# Editing a helical minibinder against a Bacteroidota AAA+ ATPase domain protein

A tyrosine on one of the target's helices met both the first and second helix of the starting minibinder, at a site that mixed hydrophobic side chains with a glutamate-rich loop. The target was an AAA+ ATPase domain-containing protein from Bacteroidota. All structures and binding outcomes described here were computed, and none was measured.

Target sequence: MINAGKRFNRDWIFKNLDASFSDQESYAITGHNGAGKSTLLQCIAGSTLLSEGDIIFNIDGKTIANEEVFSHVSICAPYLEVIEEMTALEFFHYHQQFKSLQYHTTITDIIEKIGLSRHAHKQIRYFSSGMKQRIKLAQAFFSKTPVLLLDEPCTNLDQQGIALYKDLLNKESKNRIVIISSNDPTEIEGCTQLIQLGV

Starting binder: QKMEVLYLFWFSPFVLADIRPRNNPERRRLRDEYVRLAFRFLAGDDLEELAAALRDLLRRLRPFRRRMQEERRRRQ

That tyrosine was target Y94. Binder helix 1 also lay against target S47, F70, L80 and F98, while helix 2 reached from the acidic loop around target E85 to F98.

## F11->W/F14->Y/R31->L

Binder F11 and F14 rested on target S47, F14 also met Q42 and L80, and binder R31 paired with target E85. The variant ranked level with the start. Y14 hydrogen-bonded to target S47 while the salt bridge disappeared, so gains and losses may have cancelled.

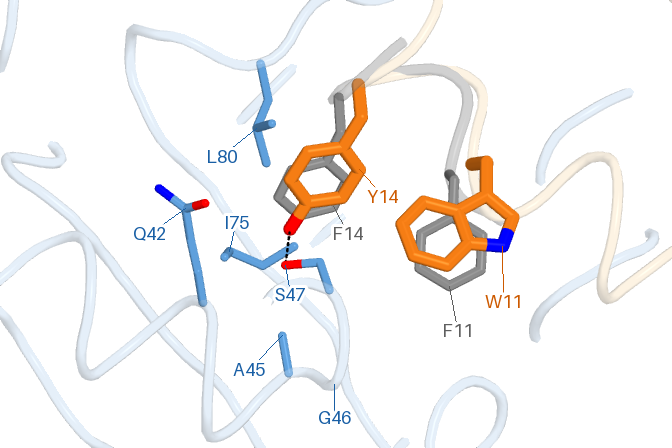
F14->Y and F11->W near target Q42, S47 and L80, with old side chains gray, new ones orange and target residues blue. Dashes in these pictures mark polar contacts in a single prediction; the text counts only contacts that most of the models share.

## Y7->H/F11->M/R28->V

In helix 1, Y7 touched target F70 and F11 touched target S47; R28 in helix 2 had no steady partner. Predicted binding hardly changed. H7 and M11 kept the same neighbors, suggesting that these contacts did not depend on the original rings.

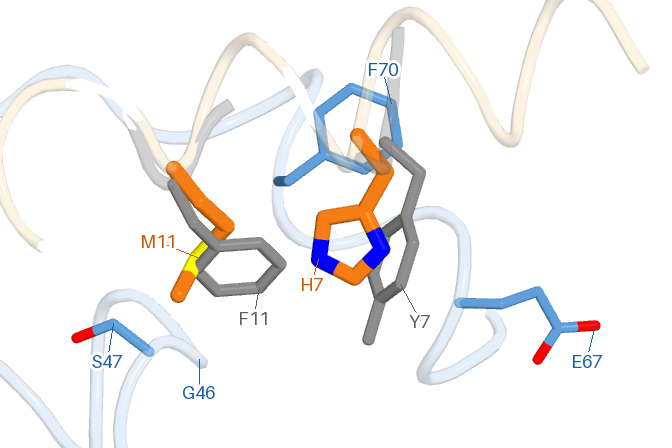
Y7->H and F11->M beside target S47, E67 and F70.

## F14->W/R20->D/V35->L

Binder F14 lay against target Q42, S47 and L80, loop residue R20 paired with target E81, and V35 covered target I83 and E85. The variant was expected to bind much like the start. The larger W14 reached target I75, perhaps offsetting the lost salt bridge and I83 contact.

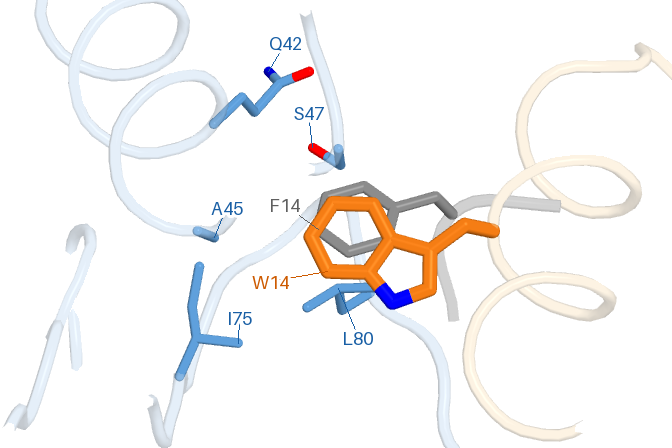
F14->W among target Q42, S47, I75 and L80.

## R31->E/F41->Q/L42->V

On helix 2, R31 paired with target E85, while F41 and L42 covered the target helix around Y94. The ranking stayed about the same. E31 had no steady partner, Q41 only grazed the target, and V42 retained Y94. A new hydrogen bond from binder Y34 to target Y94 may have compensated.

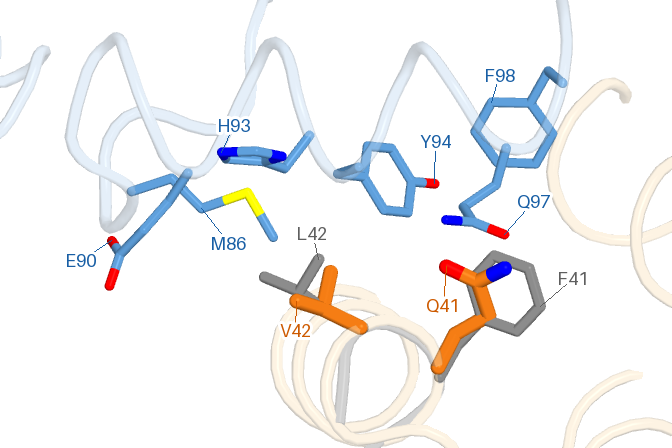
L42->V and F41->Q against target H93, Y94, Q97 and F98.

## F11->Y/F14->Y/L16->I

Binder F11 and F14 shared target S47, and L16 touched target I83. The edits were predicted to leave binding essentially unchanged. Y11 spread onto target G46 and F70, possibly balancing the contact that I16 gave up.

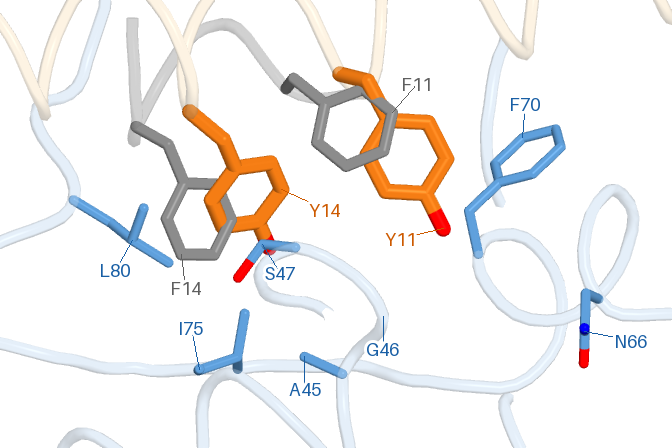
F14->Y and F11->Y near target G46, S47, F70 and L80.

## P13->T

P13, within binder helix 1, pressed against target L80 and shared a backbone hydrogen bond with target E81. This single edit was predicted to strengthen binding greatly and was carried forward.

T13 only brushed target L80, and the salt bridge from binder R20 to target E81 was among several contacts lost. Elsewhere on the helix, however, K2, F14 and A17 gained target Q97, I75 and Y79, respectively. Proline lacks the amide hydrogen that helices use for backbone bonding, so replacing it plausibly let helix 1 settle better along the target.

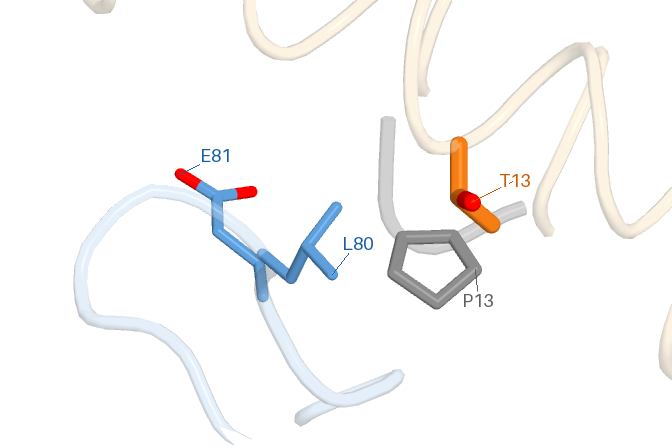
P13->T beside target L80 and E81.

## M3->H/L6->G/F41->A

Binder M3 and L6 leaned on target F70, L6 also met Q97 and F98, and binder F41 lay on target Y94 and Q97. The variant ranked higher and became the best design so far.

H3 and G6 made only light contacts. A41 sat against target Y94 and F98, its backbone hydrogen-bonded to Q97, and binder V5 and F9 gained target F98 and Y94. Less bulk may have allowed a closer approach, although no edit was tested alone.

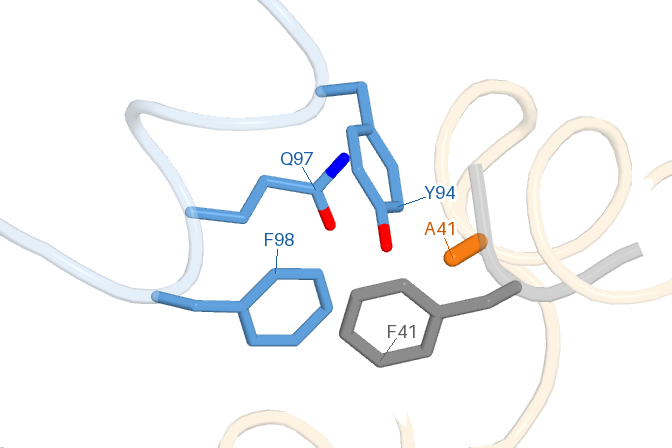
F41->A facing target Y94, Q97 and F98.

## Y7->V/F11->Y/A17->K

Binder Y7, F11 and A17 touched target F70, S47 and Y79, respectively. No clear change in binding was predicted. K17 kept target Y79 and added a hydrogen bond to Q42, but binder F14 lost target I75, which may have evened things out.

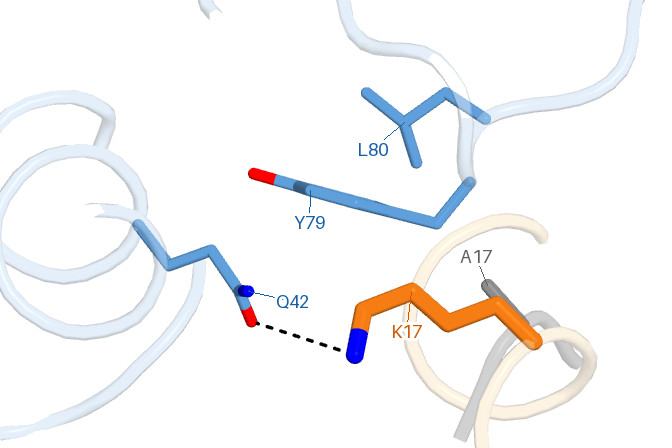
A17->K near target Q42, Y79 and L80.

## F11->L/F14->Y/F39->K

Binder F11 met target S47, F14 nestled among target Q42, S47, I75 and L80, and F39 covered target E85 and M86. This variant was expected to be a weaker binder.

L11 lost its contact, Y14 kept its neighbors, and K39 hydrogen-bonded to the target E85 backbone but left M86. Losing hydrophobic cover on that methionine was a plausible cause, though the edits were not separated.

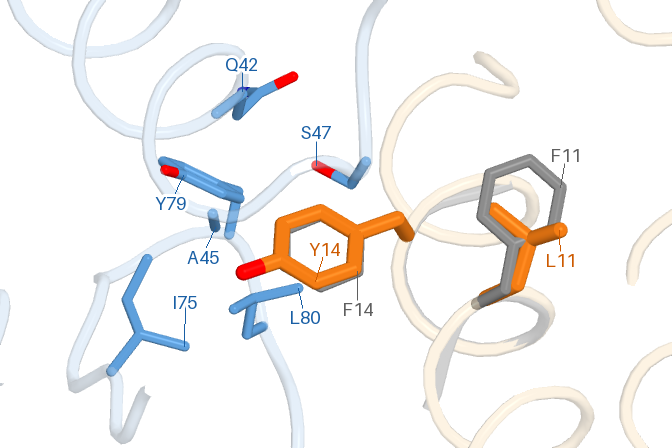
F14->Y and F11->L near target Q42, S47, I75 and L80.

## L47->Y

L47, on binder helix 3, had no steady target contact. The variant ranked alongside the best design so far and was not kept. Y47 reached target F98 and hydrogen-bonded to Q97, apparently too small a gain to matter alone.

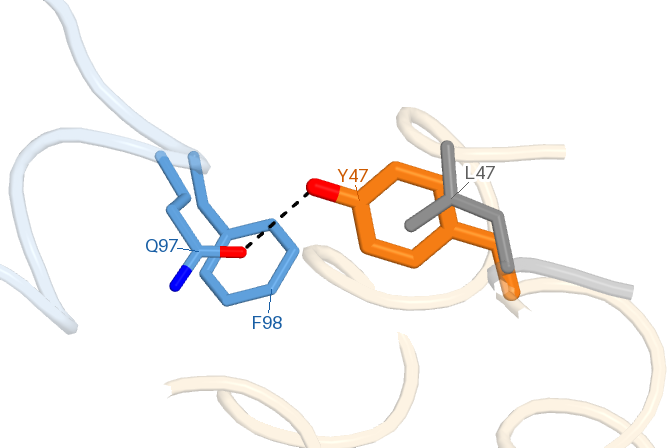
L47->Y beside target Q97 and F98.

## F11->V/F39->Y/R73->H

Binder F11 touched target S47, F39 covered target E85 and M86, and R73 grazed target F8 and N9. The predicted stability of the complex held steady. V11 lost contact and H73 stayed peripheral. Y39 bonded to the target E85 backbone as lysine had but also retained M86, consistent with a ring being useful there.

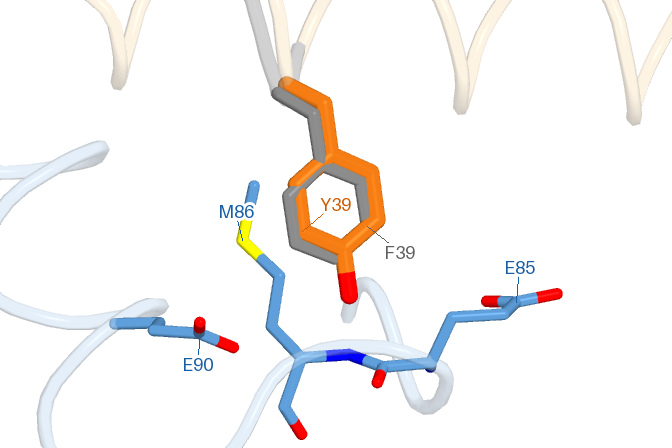
F39->Y against target E85, M86 and E90.

## G6->P/W10->Y/F14->M

In helix 1, G6 skimmed target F70 and F98, W10 rested on target A45 and F70, and F14 reached the target patch around I75. Together the edits were predicted to destabilize the complex severely.

P6 packed against target F70 and F98, but Y10 made only glancing contacts and M14 lost target I75. Shrinking the aromatic pair, putting proline into the helix, or both could have been responsible.

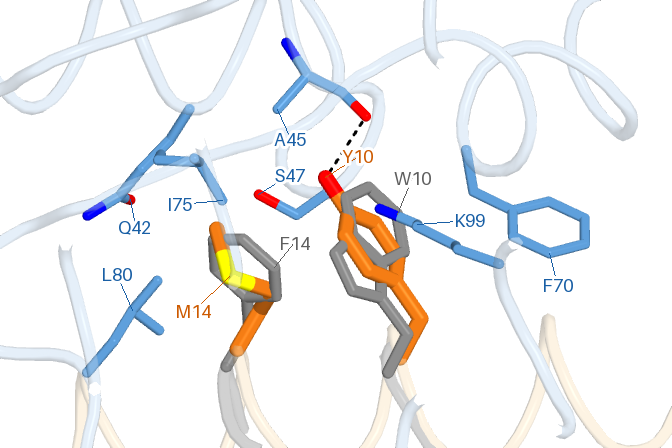
W10->Y and F14->M among target A45, F70, I75 and L80.

## R31->K

Binder R31 formed a salt bridge with target E85. Lysine left the ranking about where it was. K31 paired with target E81 instead, probably an even trade within the acidic loop.

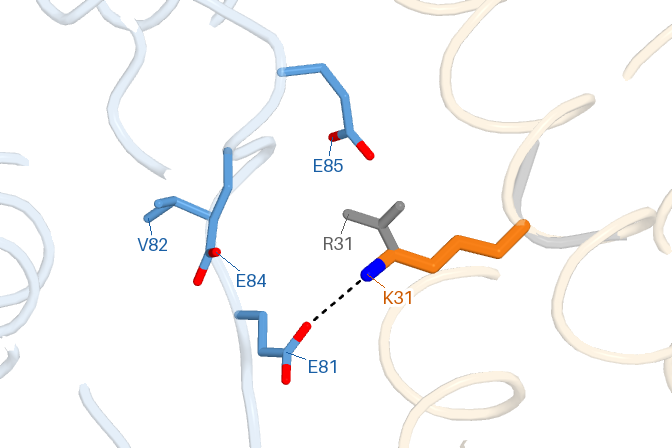
R31->K near target E81 and E85.

## Y7->H/F11->L/L47->Y

Binder Y7 lay on target F70 and F11 on target S47, while L47 lacked a steady partner. The combination was predicted to strengthen binding and was carried forward.

H7 added target E67, L11 brushed target G46 and S47, and Y47 again engaged target Q97 and F98. Each edit had appeared earlier in a variant that brought no improvement. Small gains may have added up, but the contacts did not establish why.

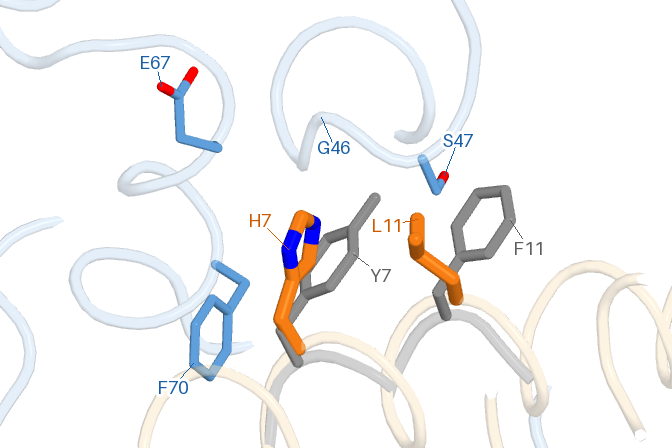
Y7->H and F11->L beside target G46, S47, E67 and F70.

## F14->V/R22->E/L42->T

Binder F14 occupied the target patch around I75, and L42 touched target M86, E90, H93 and Y94. Binder loop residue R22 bonded to the target Y79 backbone and paired with E81. The variant ranked far lower.

V14 and T42 kept only faint contacts, and E22 had no steady ones. Lost packing and a negative charge near the acidic loop were both likely costs. Valine had been tolerated at binder position 42 in an earlier background, hinting that the other edits mattered more.

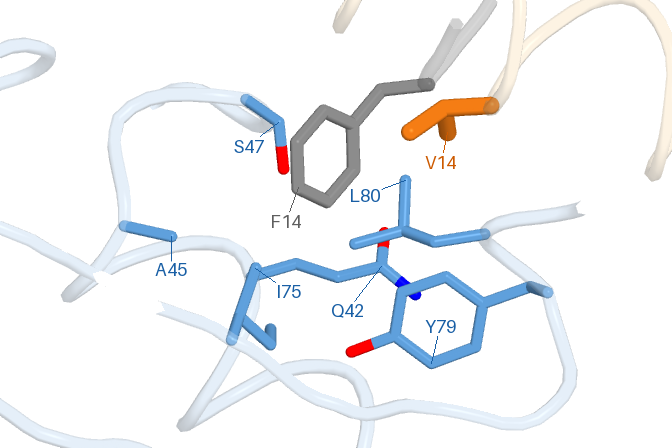
F14->V among target Q42, S47, I75 and L80.

## E48->G

E48, on binder helix 3, made no steady contact with the target. Binding was expected to stay much the same. Glycine made none either, suggesting that the position lay outside the interface.

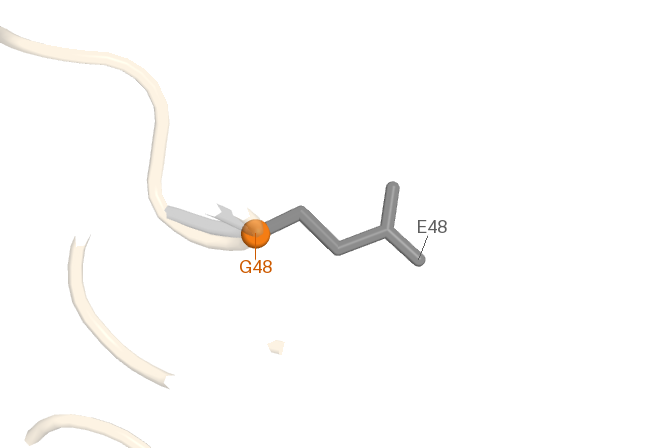
E48->G, with no target residue close enough to draw.

## R28->V

Binder R28, on helix 2, also lacked a steady partner. The variant ranked about equal to the best design so far and was not kept. V28 stayed clear of the target too, which probably explained the result.

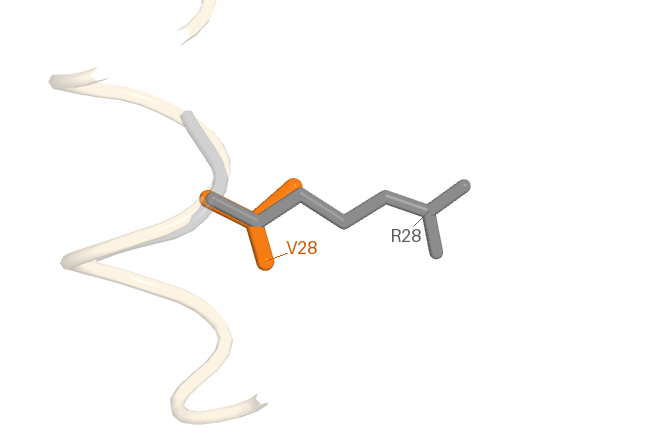
R28->V, with no target residue within drawing distance.

## The final design and what the target favored

The best design overall carried M3->H/L6->G/Y7->H/F11->L/P13->T/F41->A/L47->Y. It ranked far higher than the start, and its interface was predicted with confidence.

Final binder: QKHEVGHLFWLSTFVLADIRPRNNPERRRLRDEYVRLAFRALAGDDYEELAAALRDLLRRLRPFRRRMQEERRRRQ

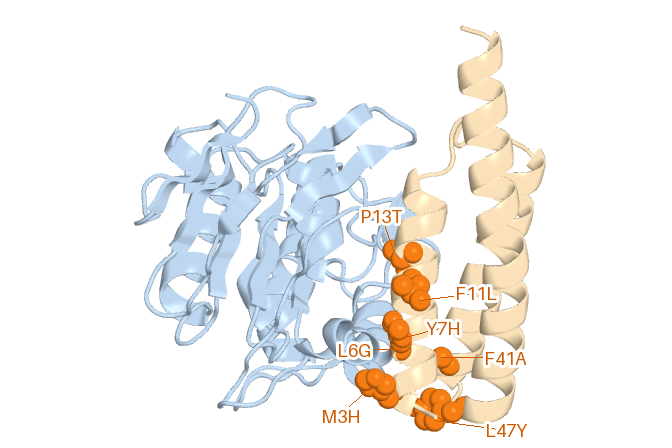
The final complex, with the target pale blue, the binder pale orange and side chains that differ from the start as orange spheres.

The predictions favored large aromatics on binder helix 1: W10 against target A45, F70, V73 and I75, F14 against target Q42, S47, I75 and L80, and the unedited F9 on target Y94 and F98. Position 14 also accommodated tyrosine or tryptophan, and position 11 accepted varied side chains. Threonine in place of proline at 13 was the only gain traced to a single edit.

On helix 2, they favored a ring at 39 over target M86 and a hydrophobic residue at 42 on target Y94. Small residues at binder positions 6 and 41, histidines at 3 and 7 near target E67 and F70, and tyrosine at 47 were favored as parts of combinations. Binder R22 and R31 complemented target E81 and E85, although the charge at 31 appeared dispensable in the starting design.

The combinations to avoid, by these predictions, replaced the ring at binder position 14 while either shrinking W10 and adding a helical proline, or reversing the charge at 22 and making 42 polar. Lysine at 39 was also suspect. An added hydrogen bond was often not enough to raise the ranking.